The target was a thioesterase domain-containing protein from Alphaproteobacteria, with the sequence: MPALRFGLARPEDVAALTGLEQLEAILRGDLPAPPMAATLSFWIESVGEGSVEFRGEPEAGFLNPMGTVHGGWAMTLLDSALGCAVHSTLRPGETYASLGTEVKFLRPLLPSTGQIRCTGTIVSRGRRTATAEGRLTDLAGRIYASGTTTCFIQAAEGRGTGTPPG

The starting design was an 87-residue minibinder: MKNQITIDGVVHDLPIVGFTKEDMKDLVSELKNYMLWHNSQTDDEDRKVKTIQVIVEFDSGEVITSDITAVGDKAIIDTKVGHDHHH

Backbone model:
């Protein structure tokens, strides 16, 4: 596991960074990763332009009534990987909003499955949209779930993080 | 009137500022490409994206509506220009 810390980044610490620079800084420990990742026991493992890899270790408290890892855990991990793949393409000041996310469950996750790998990869990044796809596997590459997302891209401060430049 | 994208009946608000007609053409073209890519990933007709609509009201009072419709392996774009009388 990389030397991550968890918390909320200050707006001034990210305002001048590209999305990729923000993710790289999280990986180095120079910016905090979101607290939900700590709560759900997953983390960013690597990042590149248009791609990210998350790892996760589901805890016993994440089981559904059937004794498998809750689908919501897998959906959250895929959503994070898909969103970060899009995030890795952002110029400074760009924002994005989902136009839809689809997840398919292909194989149940068991407590014995071990560490989970989840990748997000850009399919297309245009001027106004981005589409990403993702796969959730064990370390041997066996697929358990997949997903896609399409996002609208805006160079605006519509999400309320509107920190004035410099 | 709200600027929006509707995909198979699901409405997404577009909180846009400084959005030009060229930006709208880019958005419509990219959404068409998304539709075609998405539909190529499945043989299940119930999972295919069938319609996308983009509606934008411009500062001039023009309201431009672009409808993207899937027809087989292709997509048809139909664009109409109107005006919002309440300006």
């Amino acid at each position: 596991m990389p030397a991550l810390r968890f918390g909320l980044a200050r707006p001034e610490d990210v305002a001048a960074l590209t999305g990729l620079e923000q993710l790289e800084a999280i990986l180095r420990g120079d910016l905090p990763a979101p607290p939900m990742a700590a709560t759900l026991s997953f983390w960013i493992e690597s990042v590149g332009e248009g791609s990210v890899e998350f790892r996760g270790e589901p805890e016993a408290g994440f089981l559904n009534p059937m004794g498998t890892v809750h689908g919501g855990w897998a959906m959250t991990l895929l959503d994070s990987a898909l969103g970060c793949a899009v995030h890795s393409t952002l110029r400074p000041g760009e924002t994005y909003a989902s136009l839809g996310t689809e997840v398919k469950f292909l194989r149940p996750l068991l407590p014995s499955t071990g560490q989970i790998r989840c990748t997000g990869t850009i399919v297309s990044r245009g001027r106004r949209t981005a589409t990403a796809e993702g796969r959730l596997t064990d370390l041997a590459g066996r697929i358990y779930a997949s997903g896609t997302t399409t996002c609208f891209i805006q160079a605006a401060e519509g999400r309320g993080t509107g920190t004035p430049p410099g | 009137m709200k600027n929006q994208i509707t995909i198979d009946g699901v409405v997404h608000d577009l909180p846009i500022v400084g959005f030009t007609k060229e930006d709208m053409k880019d958005l419509v073209s990219e959404l068409k490409n998304y539709m075609l890519w998405h539909n190529s990933q499945t043989d299940d007709e119930d999972r295919k994206v069938k319609t996308i609509q983009v509606i934008v009201e411009f500062d001039s009072g023009e309201v431009i509506t672009s409808d993207i419709t899937a027809v087989g392996d292709k997509a048809i774009i139909d664009t109409k220009v109107g005006h919002d009388h309440h300006h």

The site was a sheet face bordered by the target's Gly126–Arg128 loop. It offered nonpolar surface at Leu99, Val123 and Phe152, several threonines, and charges at Glu102, Lys104, Arg127 and Arg128. The binder covered it with its first helix, first two strands and nearby loops. Below, residues numbered up to 87 are the binder's, and higher numbers are the target's. All structures and outcomes were computed, and none was measured.

## L14F and E30K

In the binder's second strand, Leu14 rested on Phe152, while helical Glu30 hydrogen-bonded to the backbone of Arg127–Thr129 and the Thr129 side chain. The double mutation was predicted to impair binding severely, and no reliable pose emerged. Lysine probably suited the arginine-bearing loop poorly, although this mutant could not separate the two changes.

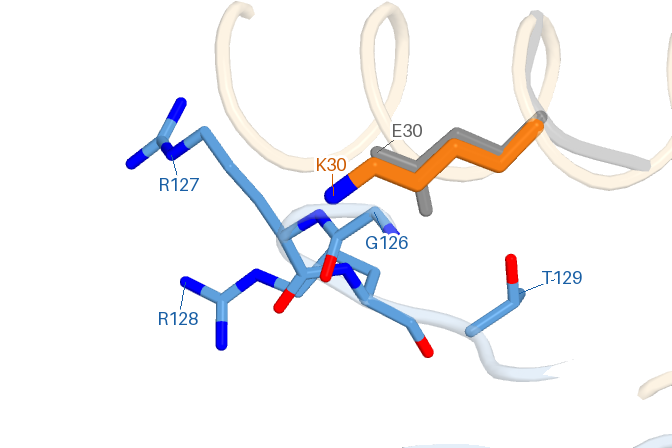
E30K is overlaid on the earlier pose beside Gly126–Thr129, with the old side chain gray, the new one orange and target residues blue. Only one of the repeated predictions is pictured each time, with dashes for its possible hydrogen bonds; the text follows the consensus of the predictions, so the two can differ.

## W37K

Trp37, on the helix, lay across Val123, Thr131 and Thr148. The sequence containing W37K was predicted to bind far more loosely than the starting design. It could not be placed with confidence, plausibly because a slender, charged side chain could not replace a broad ring.

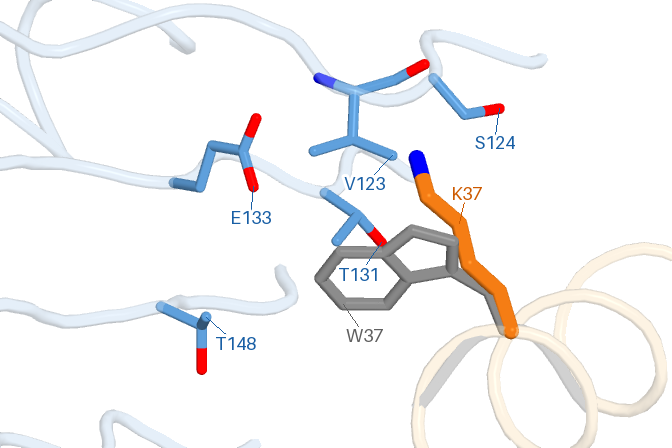
W37K is overlaid on the earlier pose near Val123, Thr131 and Thr148.

## H12W

His12, in the second strand, touched Leu99 and hydrogen-bonded to its backbone. The modelled H12W mutant looked like a worse binder than the starting design. Tryptophan kept both interactions, and Phe19 gained contact with Phe152, so the contacts did not explain the decline.

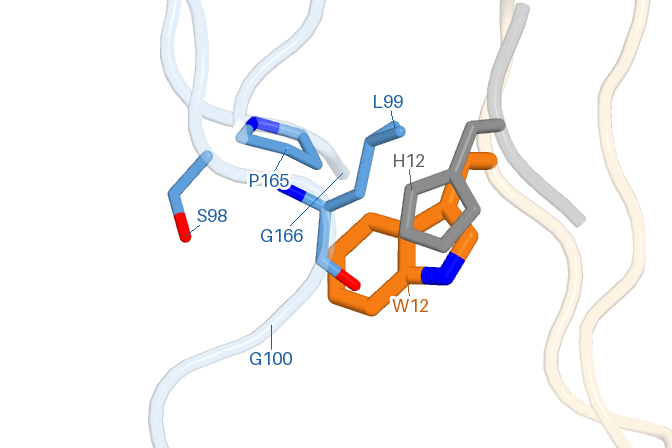
H12W is shown with Ser98, Leu99 and Gly100.

## Y34F

Tyr34 packed from the helix against Thr150. The binder with Y34F was expected to bind about as avidly as the starting design. Phenylalanine preserved the packing, suggesting that the hydroxyl mattered little here, although His38 lost its hydrogen bond to Glu102.

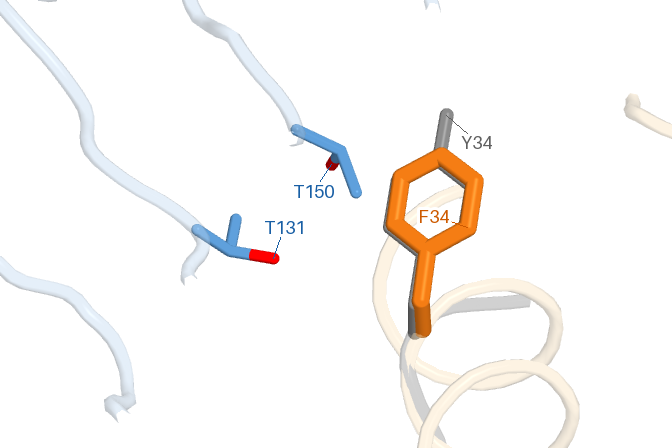
Y34F is shown with Thr131 and Thr150.

## L31P

Leu31 sat mid-helix against Thr129. L31P greatly impaired predicted binding and left no dependable pose. Proline lacks a backbone amide hydrogen and probably distorted the helix that carried much of the interface.

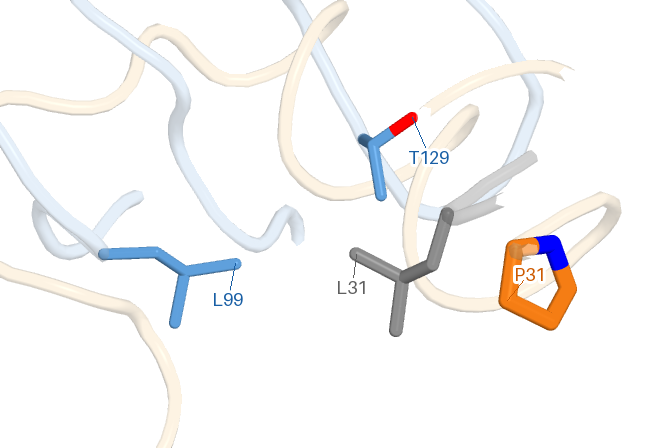
L31P is overlaid on the earlier pose near Leu99 and Thr129.

## D8N and H38K

Loop residue Asp8 had no steady target contact, whereas helical His38 hydrogen-bonded to Glu102. The sequence containing both mutations was predicted to bind more tightly and became the best design so far. Lys38 formed a salt bridge with Glu102 and a hydrogen bond to Thr148. New packing also joined Phe19 to Phe152, Tyr34 to Thr131, and Arg47 to Glu102. The charge pairing offered a plausible explanation, but neither mutation was tested alone, and both were carried forward.

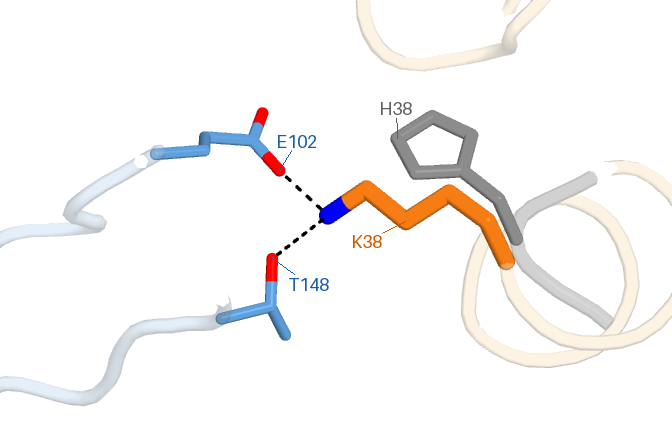
H38K is shown with Glu102 and Thr148.

## L14I and I16N

Leu14 and the nearby loop residue Ile16 both touched Phe152. In the model, this mutant looked neither better nor worse than the best design so far and was not retained. Ile14 kept its contact, Asn16 made no lasting one, and Pro15 reached Gln154, perhaps compensating.

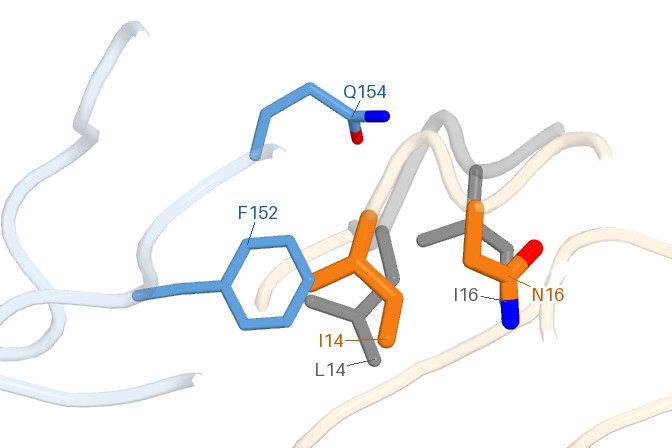
L14I and I16N are shown with Phe152 and Gln154.

## D23W and F58M

Helical Asp23 formed a salt bridge with Arg128, while Phe58, in the third strand, had no regular target partner. The binder with both mutations was expected to bind less avidly than the best design so far. Trp23 packed against Arg128 and Phe152 in a shifted pose, and Phe19 lost both of those contacts. Ile16 reached Thr161 and Asp26 paired with Arg128, apparently without making up the loss. An effect of Met58 on the fold remained possible.

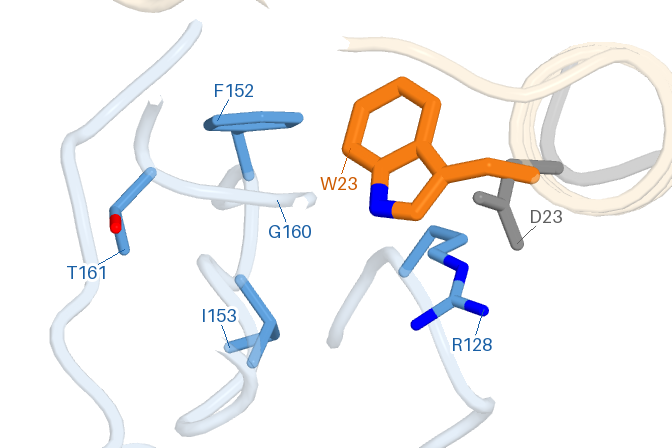
D23W is shown with Arg128, Phe152 and Thr161.

## E30K

Glu30 still held the backbone of Arg127–Thr129 in the best design so far. E30K alone was predicted to impair binding severely, again without a credible pose. It therefore needed no help from L14F, probably because lysine could not accept hydrogen bonds from backbone amides and brought positive charge toward the arginines.

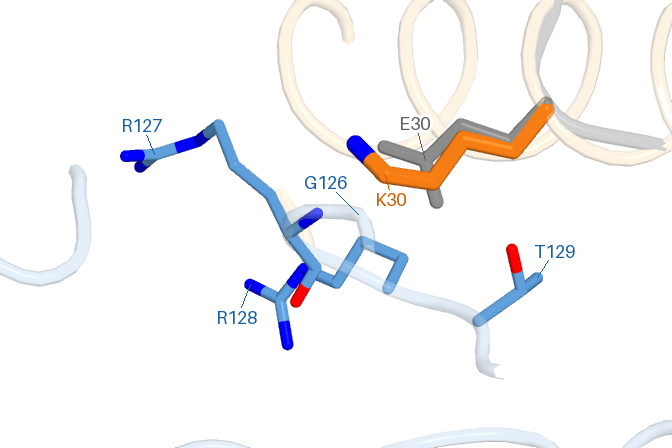
E30K is overlaid on the earlier pose beside Gly126–Thr129.

## F58Y

Phe58 made no sustained contact with the target. The sequence containing F58Y bound with essentially unchanged predicted tightness and was set aside. Tyr58 likewise found no partner, and Arg47 ceased packing against Glu102 at little apparent cost.

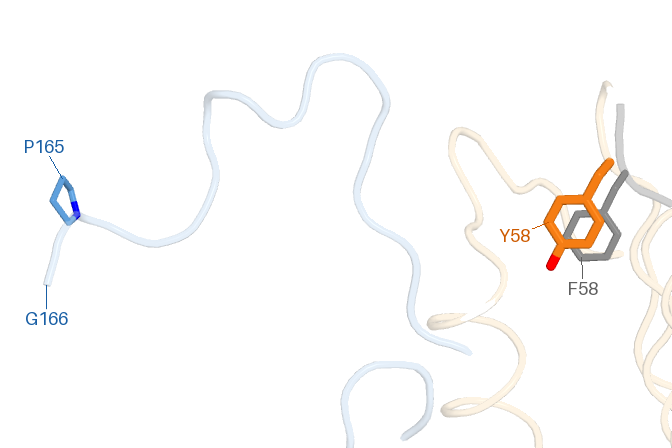
F58Y is shown with Pro165 and Gly166.

## M24S and K74G

Neither Met24 in the helix nor Lys74 in the fifth strand consistently touched the target. The modelled mutant looked like a worse binder than the best design so far. The contacts were unchanged and offered no explanation, though serine and glycine may have supported the binder's fold less well.

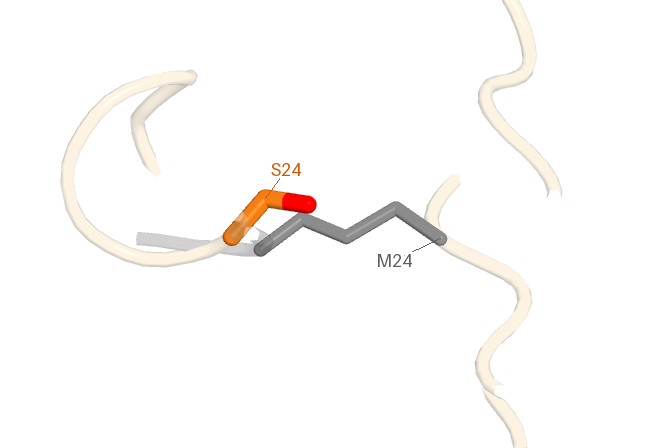
M24S is shown with no target residue close enough to draw.

## N3L

Asn3, in the first strand, had no stable target contact. The binder with N3L was expected to bind more avidly and became the best design so far, retaining D8N and H38K. Leu3 reached Phe152, probably extending the hydrophobic cluster around that ring. Asp23 stopped packing against Arg128 but kept its salt bridge.

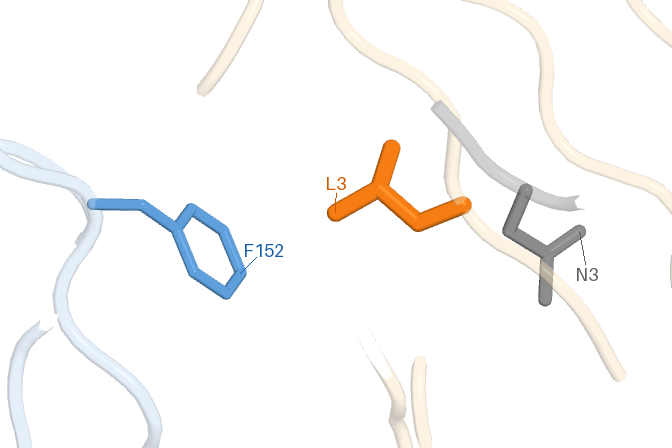
N3L is shown with Phe152.

## D23W and W37L

Asp23 paired with Arg128, and Trp37 covered Val123, Thr131 and Thr148. Together the mutations greatly impaired predicted binding. Trp23 exchanged the salt bridge for packing against Arg128, Ala155 and Pro164, while Leu37 only grazed Val123. Contacts from Phe19 to Arg128, Tyr34 to Thr131, and Lys38 to Thr148 also disappeared. Both ends of the helix seemed affected, so neither mutation could be blamed alone.

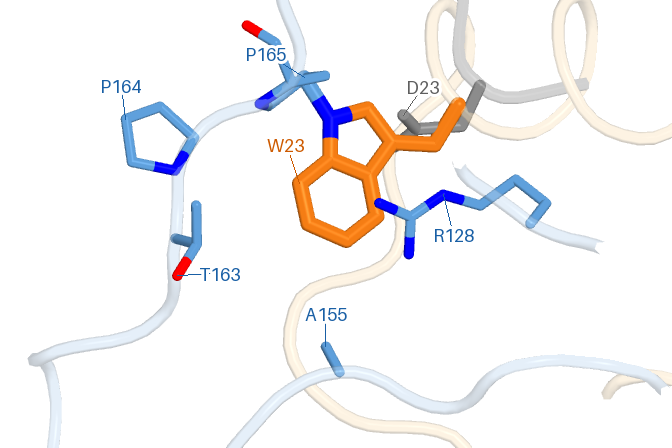
D23W is shown with Arg128, Ala155 and Pro164.

## E30D and K38H

Glu30 bonded to the Arg127–Thr129 backbone and the Thr129 hydroxyl, while Lys38 engaged Glu102 and Thr148. The sequence containing both mutations was predicted to bind far more loosely than the best design so far. The shorter Asp30 kept the backbone bonds but lost the one to the hydroxyl, and His38 made only a hydrogen bond to Glu102. Tyr34 no longer packed against Thr131, nor Arg47 against Lys104, although Asp23 regained packing against Arg128. Weaker polar interactions at both mutated positions may have contributed.

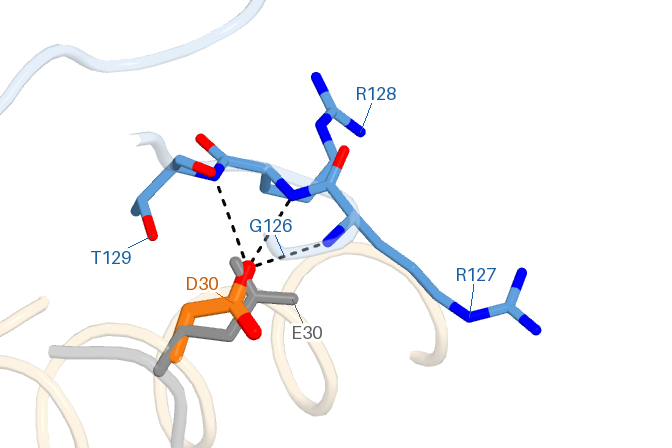
E30D is shown with Gly126–Thr129.

## E30L and R47W

Glu30 bonded to Arg127–Thr129, and loop residue Arg47 formed a salt bridge with Glu102 while lying against the like-charged Lys104. The modelled mutant looked far worse than the best design so far and had no trustworthy pose. Leucine's inability to replace the glutamate's hydrogen bonds was a likely cause, but losing the arginine could also have mattered.

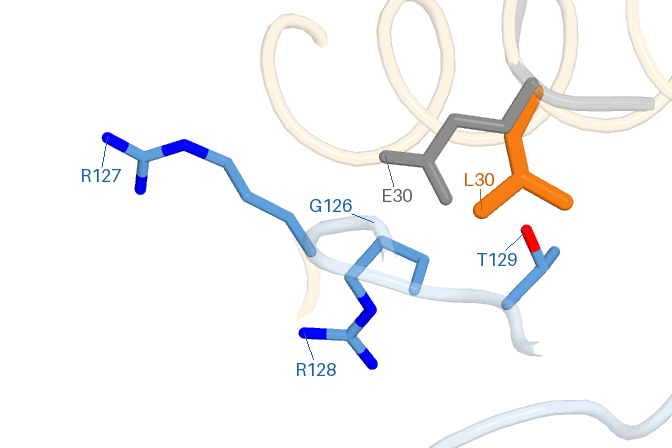
E30L is overlaid on the earlier pose beside Gly126–Thr129.

## D26F and W37Y

Helical Asp26 only brushed Arg127 and Arg128, while Trp37 spanned Val123, Thr131 and Thr148. The binder with both mutations was expected to bind less avidly than the best design so far. Phe26 lay against Arg127. Tyr37 retained Val123 and Thr131 and hydrogen-bonded to Glu133, but missed Thr148. Reduced coverage may have outweighed the new bond, although the effect of Phe26 was not isolated.

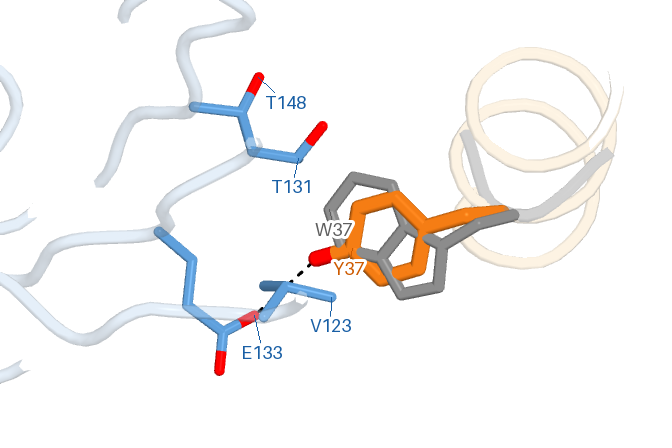
W37Y is shown with Val123, Thr131, Glu133 and Thr148.

## W37H

The indole of Trp37 bridged Val123, Thr131 and Thr148. The sequence containing W37H was predicted to bind far more loosely than the best design so far. Histidine reached only Val123, suggesting that a small, polar ring covered too little of this patch.

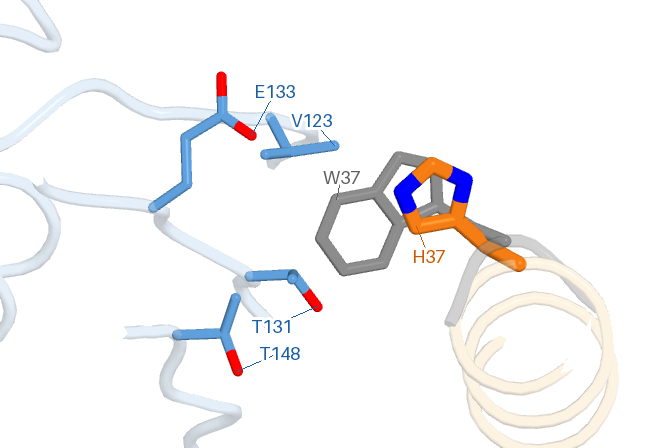
W37H is shown with Val123, Thr131, Glu133 and Thr148.

## D26Q and K38Y

Asp26 lay at the fringe of Arg127 and Arg128, and Lys38 linked Glu102 and Thr148. In the model, this mutant looked like a worse binder than the best design so far. Gln26 touched Arg127, Tyr38 made only a hydrogen bond to Glu102, and Arg47 lost its packing against Lys104. The result was consistent with a preference for positive charge at position 38, without isolating it.

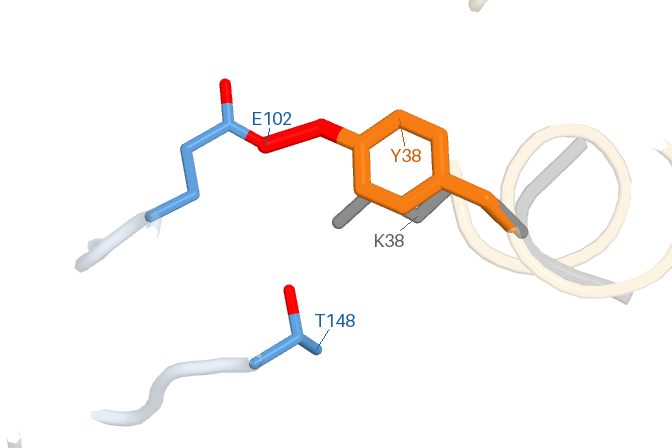
K38Y is shown with Glu102 and Thr148.

## The resulting design

The best design overall carried N3L, D8N and H38K. It was predicted to bind far better than the starting design, with a confidently modelled interface.

Its sequence was: MKLQITINGVVHDLPIVGFTKEDMKDLVSELKNYMLWKNSQTDDEDRKVKTIQVIVEFDSGEVITSDITAVGDKAIIDTKVGHDHHH

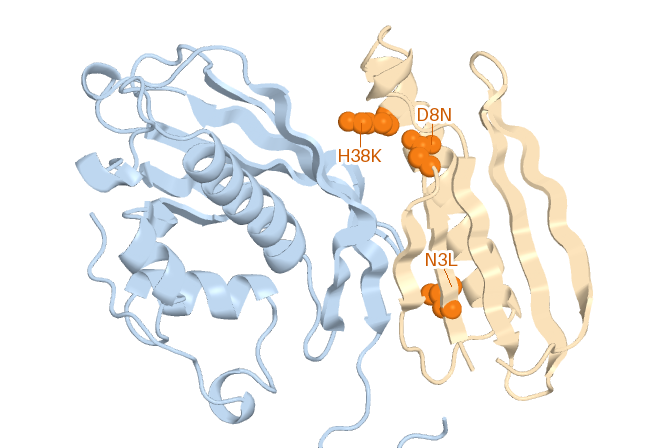
The final complex is shown with the target pale blue, the binder pale orange and the side chains that differ from the start as orange spheres.

The predictions favored a binder built on an unbroken helix, with glutamate at position 30 to accept hydrogen bonds from the target's Arg127–Thr129 and tryptophan at 37 to cover Val123, Thr131 and Thr148. Around these, they favored complementary charges, with Asp23 facing Arg128 and Lys38 and Arg47 facing Glu102, although that evidence came only from double mutants. Either tyrosine or phenylalanine served at 34. The target's Phe152 was best surrounded by nonpolar side chains, with Leu3 joining Leu14, Ile16, Phe19 and Leu27, while Ile5, Ile7 and His12 met Leu99.

The predictions argued against lysine at 30, proline at 31, tryptophan at 12 and smaller side chains at 37. Less directly, the double mutants cautioned against a shorter or nonpolar residue at 30, tryptophan at 23 or 47, histidine or tyrosine at 38, and trimming Met24 and Lys74 together, even though neither held a steady contact with the target.